# Refining a nanobody against a terminase small subunit

The starting design was a nanobody (VHH) modelled against the terminase small subunit from Morganellaceae, possibly a single domain of it.

Target sequence: MIMTIKRPRKPPARKPTPLNAQMERFCQEYLKAPDNQTDAAIAAGYAPGSACKRASVLMADPRIQERIAQLMQQRNKRTKMSADSG

Starting design: QVQLVETGGGLVQAGGSLRLSCAASGNTSNILNRGWYRQAPGKQRELVAAIDSDGNIVYADSVQGRFTISRDNAKNAVYLQMNSLTPEDTAVYFCNALSGSRGRGPSIYPYWGQGTQVTVSS

Structure prediction before any mutation:
Amino acid sequence: MIMTIKRPRKPPARKPTPLNAQMERFCQEYLKAPDNQTDAAIAAGYAPGSACKRASVLMADPRIQERIAQLMQQRNKRTKMSADSG
Amino acid sequence: QVQLVETGGGLVQAGGSLRLSCAASGNTSNILNRGWYRQAPGKQRELVAAIDSDGNIVYADSVQGRFTISRDNAKNAVYLQMNSLTPEDTAVYFCNALSGSRGRGPSIYPYWGQGTQVTVSS
Repeated sequence: MIMTIKRPRKPPARKPTPLNAQMERFCQEYLKAPDNQTDAAIAAGYAPGSACKRASVLMADPRIQERIAQLMQQRNKRTKMSADSG
Repeated sequence: QVQLVETGGGLVQAGGSLRLSCAASGNTSNILNRGWYRQAPGKQRELVAAIDSDGNIVYADSVQGRFTISRDNAKNAVYLQMNSLTPEDTAVYFCNALSGSRGRGPSIYPYWGQGTQVTVSS
């Protein structure tokens, strides 16, 4: 979803700061169980005593939103592609 | 499938106030998060304030105490009351809604409005 062009010869005008490893881990853990973002934060190594607030902060981060959306779309395309190809 | 329209931007002198509004339409049955973000020239889009479906609110440190996010579920709208504005608040402000679906292939999708310019003069 980055301000992408159908012809990828031109990079986006500005690239967001990459996620650090702990944030990437949060996205991966969220993908496993989307109904439980606090547990995803704990599994990613954020402190349990503040994990609920931390998860809310992470889910408000546009980079996190886009990464999770991307991961879910990629997983869903693989599932749909297998069914369509079958 | 969610359309967002921001209103309320404009030019204001430092110390002044503005109230932004964001109306959502379309499939709004499962909105996980609503928020305001801003982008100044040459900078990355940054969080200003967000509110999730449980009512949990997050503010950027730079706006804490000056800005207030609120929502009106009957109108499918969120608002940003901005007080004590400074020139550093000058940016395009974007409304965001994080929509979700459930079931065997869950997904989320962030929706963005077109943005509204806020300019704070000295």

All structures and outcomes here come from prediction, with none measured in an experiment. Residues are numbered sequentially along each chain, without an antibody numbering scheme.

The nanobody sat against a largely helical surface. Its framework residues Y37, L47 and W112 covered the target's A60 and P62, while framework Q44 hydrogen-bonded to a target loop at K15 and T17. CDR2 met target V57, and CDR3 stretched along the target from Q65 to N76, also reaching P34.

## 1. R102G and I108L

Both changes lay in CDR3, where R102 grazed target D35 and I108 rested against target I68, A69 and M72. The candidate scored far below its parent, the starting design.

G102 made no lasting contact, L108 exchanged target A69 for Y30, and binder Q44 lost its bond to the target's K15 backbone. Glycine may have loosened the loop, but the two effects could not be separated.

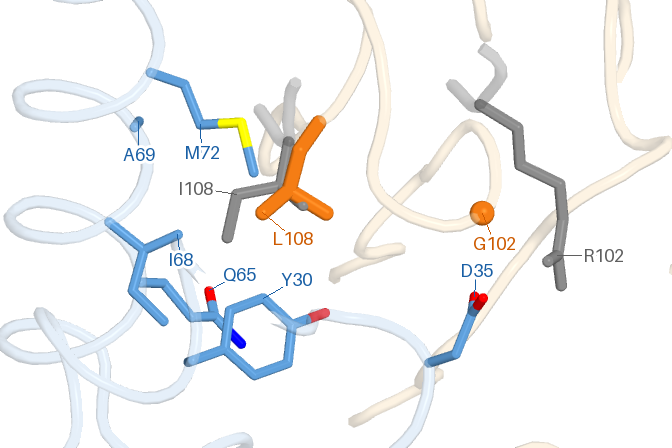
I108L and R102G are shown near target Y30, D35, I68 and M72, with old side chains gray, new ones orange and target residues blue. Dashes in these pictures mark polar contacts in a single prediction; some don't hold up in repeat predictions, and the text doesn't count them.

## 2. L32I, N56D and P110F

In the parent, L32 of CDR1 brushed target Y30, N56 of CDR2 brushed target S56, and P110 of CDR3 lay against target Q65. The combination was computed to be strongly unfavorable.

No reliable binding arrangement emerged. Losing proline's rigidity beside Q65 is one possible cause.

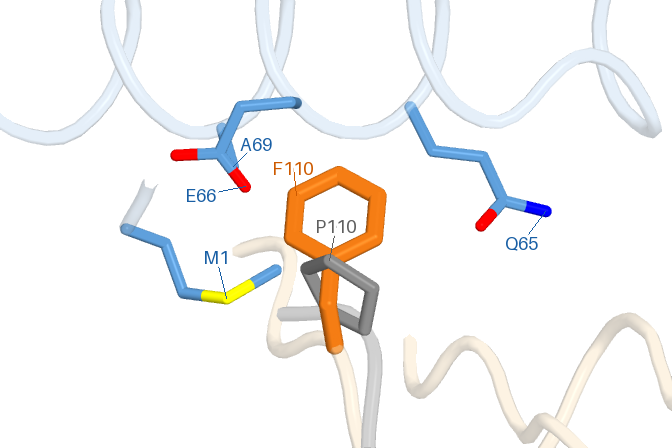
P110F is overlaid on the parent's pose beside target Q65, E66 and A69.

## 3. S107N

S107 in CDR3 made only glancing contact with target M72 and N76. With asparagine there, the candidate scored about level with the parent, which was kept.

The longer amide side chain hydrogen-bonded to N76. Such a bond may do little more than replace bonds to water.

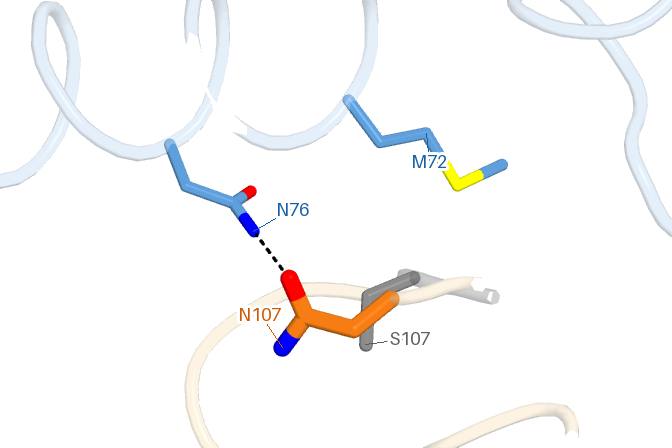
S107N appears with target M72 and N76.

## 4. D52G, N96Y and I108K

D52 in CDR2 skimmed target S56. In CDR3, N96 hydrogen-bonded to target Q65, and I108 covered target I68, A69 and M72. This candidate underperformed badly in silico.

It could not be placed with confidence. A charged lysine would plausibly suit that nonpolar patch poorly, although tyrosine's bulk or glycine's flexibility could also have mattered.

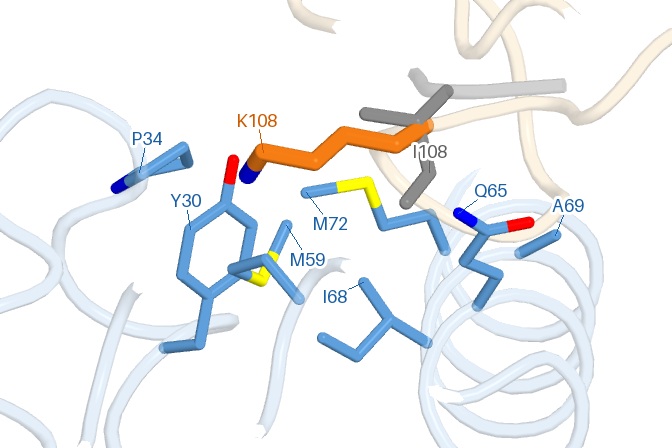
I108K is overlaid on the parent's pose near target I68, A69 and M72.

## 5. V58A

This change trimmed a CDR2 valine that leaned on target V57. The result fell far below the parent.

The model gave no dependable pose. Because the change stood alone, it suggests that valine's extra methyl groups mattered, either for hydrophobic contact or for supporting CDR2.

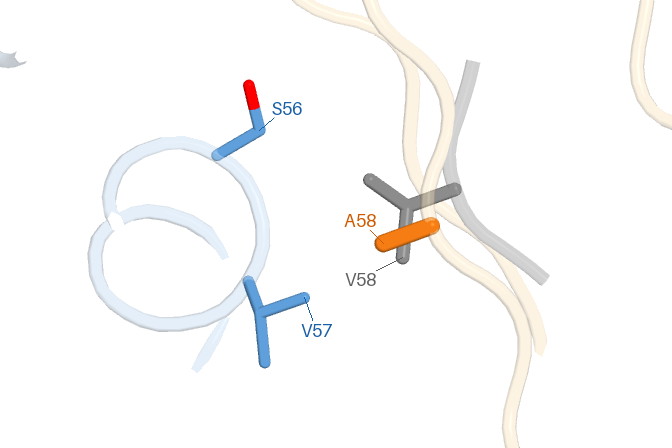
V58A is shown beside target S56 and V57.

## 6. L32I, N33L and R102G

All three original residues made marginal contacts: L32 with target Y30, its CDR1 neighbor N33 with target M59, A60 and Q65, and R102 with target D35. The candidate scored below the parent.

L33 settled against target A60, while I32 and G102 held no stable contact. The nanobody shifted, separating its P106 backbone from target N76 and its I108 from target A69. Those losses may have outweighed the new packing.

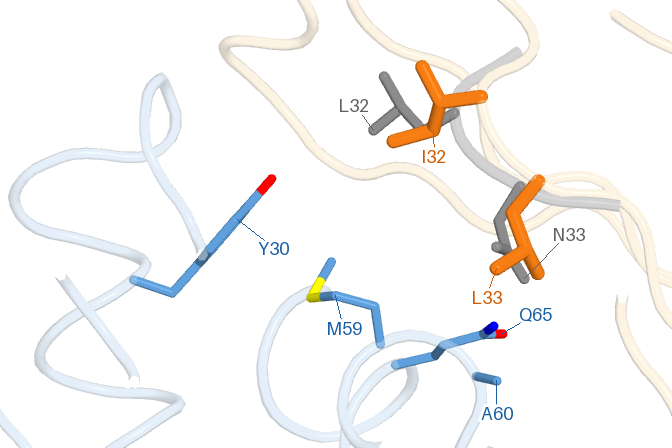
N33L and L32I appear with target Y30, M59, A60 and Q65.

## 7. G100L

G100 in CDR3 had no consistent contact with the target. Leucine there was computed to be favorable, and this candidate replaced the starting design as the parent.

L100 only brushed target P34 and D35, which hardly explains the gain. Replacing glycine may have restricted the loop to a more suitable shape.

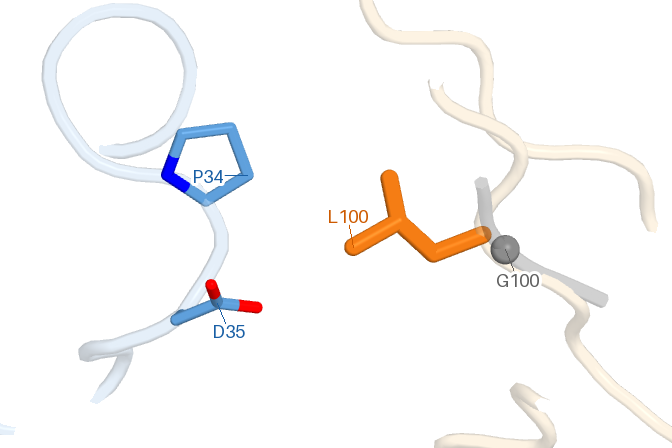
G100L is shown near target P34 and D35.

## 8. S107R

In the new parent, S107 hydrogen-bonded to target N76. The arginine variant scored far below it.

The pose moved, and R107 merely skimmed target M72 and N76. Since asparagine had been tolerated, arginine's length or charge was the likely difficulty.

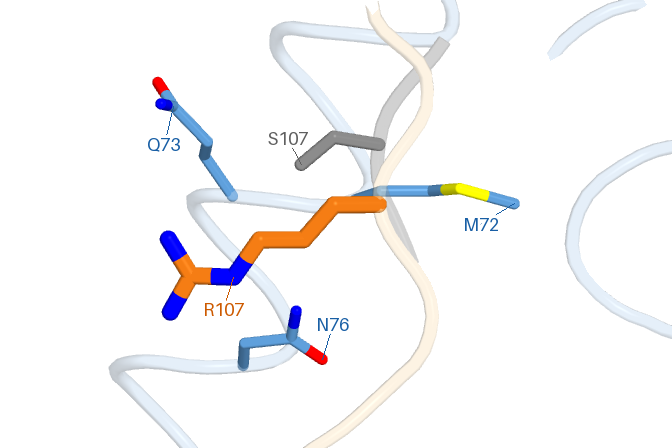
S107R appears beside target M72, Q73 and N76.

## 9. D52F and I108L

The parent's D52 now hydrogen-bonded to target Q37 and S56, and its I108 contacted target I68 and M72. The candidate outperformed the parent in silico, and both changes were carried forward.

F52 lay against target S56 and M59, and L108 against target Q65, I68 and A69. Binder N56 gained a hydrogen bond to target S56, while binder L100 and P106 reached target M72. An aromatic ring suits methionine, so broader nonpolar contact probably helped. I108L had also appeared in the much poorer first candidate, leaving its own contribution uncertain.

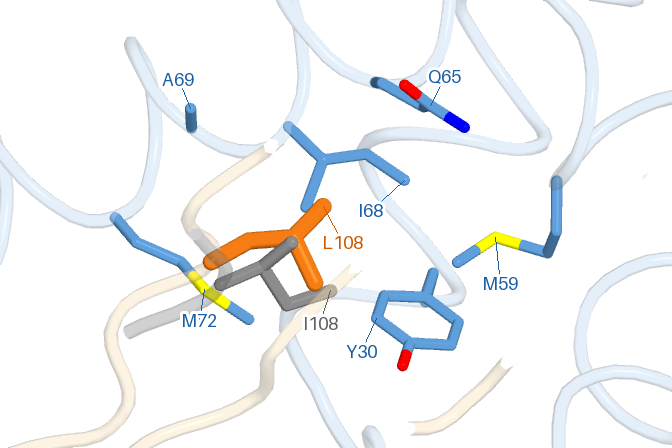
I108L is shown among target Q65, I68, A69 and M72.

## 10. L98S, R102A and R104H

Within CDR3, L98 pressed against target Q65, R102 now formed a salt bridge with target D35, and R104 had no persistent partner. Together the changes were computed to be highly unfavorable.

No trustworthy complex was predicted. Removing both leucine's bulk and the charge facing D35 may have left the loop poorly anchored.

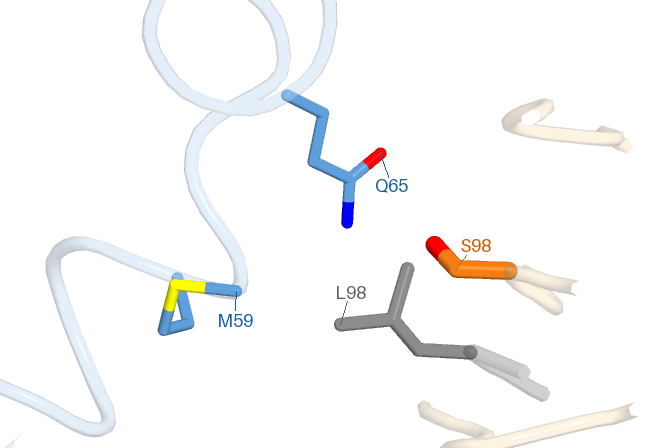
L98S appears with target M59 and Q65.

## 11. G105K and L108Y

G105 in CDR3 lightly touched target N76, while L108 sat among target Q65, I68 and A69. The pair scored far below the parent.

The nanobody's placement became uncertain. Tyrosine may have been too large for the leucine site, though lysine could also have disturbed the loop.

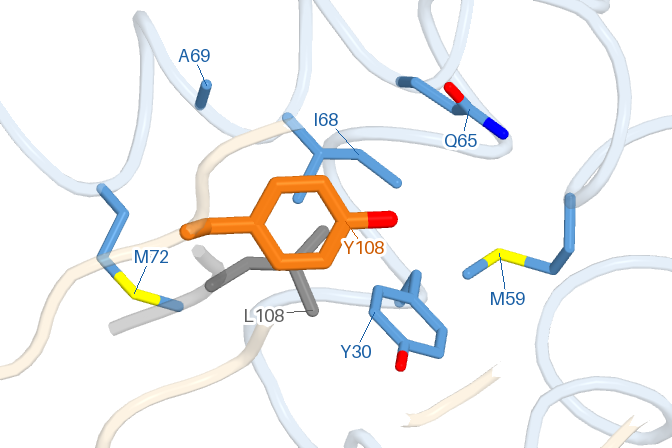
L108Y is shown near target Q65, I68, A69 and M72.

## 12. F52Y, L98H and L108Y

F52 had covered target S56 and M59, L98 target Q65, and L108 target Q65, I68 and A69. In silico, the candidate underperformed by a wide margin.

There was no convincing pose to inspect. Each change put polar atoms on a previously nonpolar contact, which could make burial costly. L108Y again fell under suspicion without being isolated.

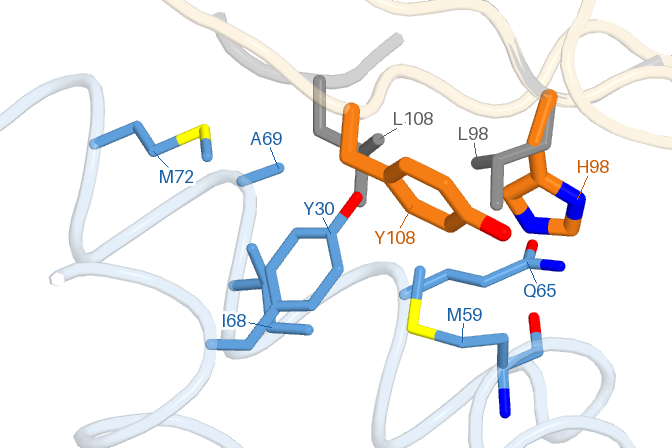
L108Y and L98H are overlaid on the parent's pose near target M59, Q65 and I68.

## 13. N33L, G105N and P106R

N33 grazed target M59 and Q65, and G105 grazed target N76. P106 contacted target P34 and M72, with its backbone hydrogen-bonded to N76. This candidate scored above the parent and succeeded it.

L33 now rested on target M59, and N105 on target N76. R106 kept the P34 contact and N76 bond, adding a salt bridge to target D35 and a bond from its backbone to target R75. Binder R102 gave up its own bridge to D35, and binder V58 left target V57. Position 106 may offer a better approach to D35, but the gain belongs to the set: N33L had also been part of the unfavorable sixth candidate.

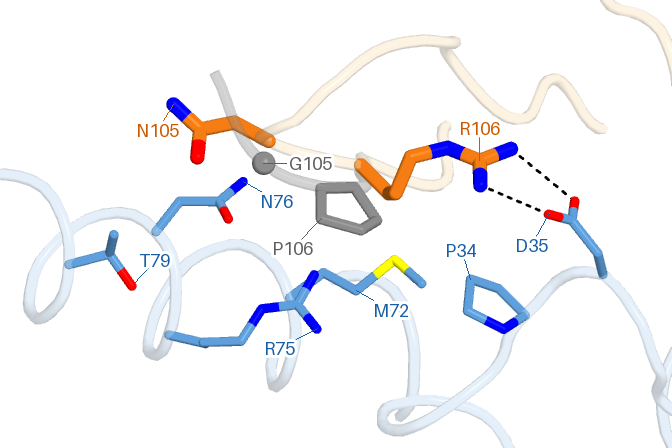
P106R and G105N appear with target P34, D35, R75 and N76.

## 14. A50W, S107R and P110L

A50 in CDR2 just reached target A60, S107 hydrogen-bonded to target N76, and P110 lay against target Q65. The changes were computed to be very unfavorable.

The prediction did not settle on a credible pose. S107R had already been damaging alone, and tryptophan may have added crowding near A60.

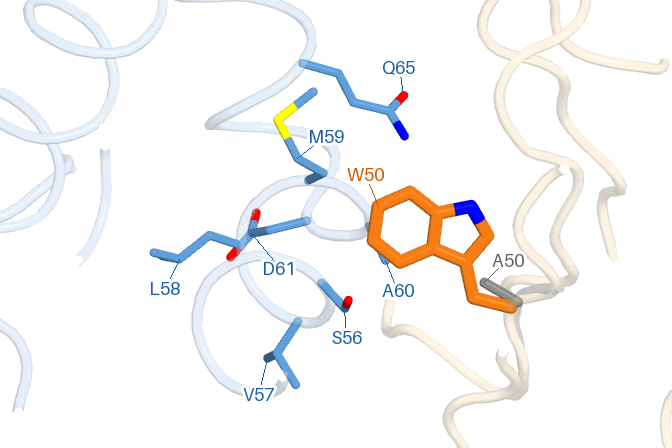
A50W is overlaid on the parent's pose near target V57, M59 and A60.

## 15. L100F, N105H and S107F

In CDR3, L100 contacted target P34 and M72, while N105 leaned on target N76 and S107 hydrogen-bonded to it. The candidate underperformed the parent in silico.

F100 and H105 made no sustained contact, and F107 touched N76 without the hydrogen bond. Binder Y37 gained a bond to target Q65, but R106 lost its bond to target R75 and L108 left Q65. The rings probably fitted this stretch of loop less well.

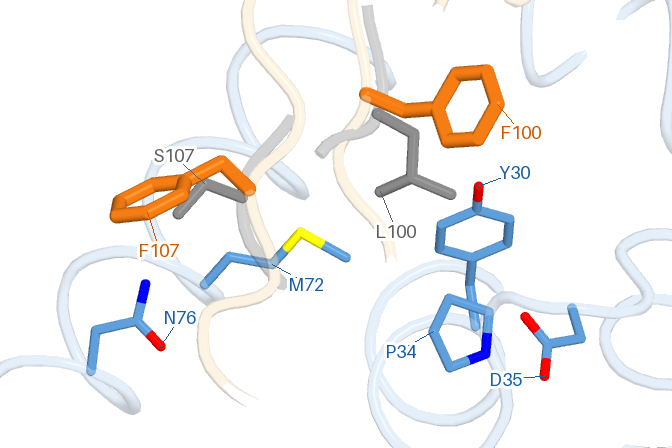
L100F and S107F are shown with target P34, M72 and N76.

## 16. F52H and N56S

In CDR2, F52 covered target S56 and M59, and N56 hydrogen-bonded to that same serine. The candidate scored about even with the parent, which was retained.

H52 contacted target S56 and bonded to its backbone but lost M59, while the binder's new serine only grazed target S56. Binder V58 regained target V57, and binder Q44 lost its bond to target K15. Gains and losses may have cancelled.

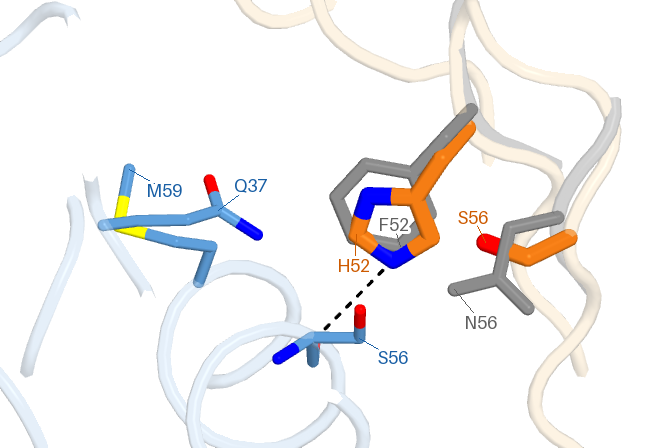
F52H and N56S appear beside target Q37, S56 and M59.

## The final design

Candidate 13 was the best overall, carrying N33L, D52F, G100L, G105N, P106R and I108L. It scored far above the starting design, and its interface was predicted with confidence.

Final design: QVQLVETGGGLVQAGGSLRLSCAASGNTSNILLRGWYRQAPGKQRELVAAIFSDGNIVYADSVQGRFTISRDNAKNAVYLQMNSLTPEDTAVYFCNALSLSRGRNRSLYPYWGQGTQVTVSS

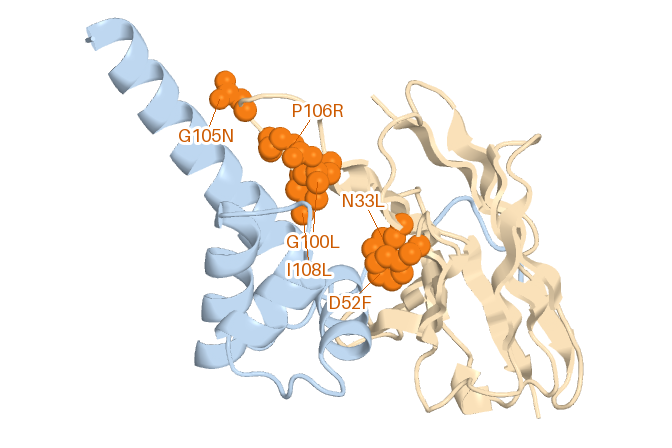
The final complex shows the target in pale blue and the binder in pale orange, with side chains that differ from the start as orange spheres.

## What this target wants from a binder

The predictions favor nonpolar cover for the target's helices: binder L33 and F52 at target M59, L100 at target P34 and M72, and L108 at target I68 and A69. Histidine was tolerated at binder position 52 alongside N56S. Binder N96, L98 and P110 surrounded target Q65 with an amide and compact nonpolar groups. Framework Y37, Q44, L47 and W112 also carried the interface, although they were never varied.

Around that core, the predictions favor an arginine at binder position 106 facing target D35, and small polar residues at 105 and 107 beside target N76.

The clearest changes to avoid are V58A and S107R, each computed to be strongly unfavorable alone. With less certainty, because they came in combinations, the predictions also disfavor lysine or tyrosine at binder position 108, polar replacements for L98, and the loss of P110.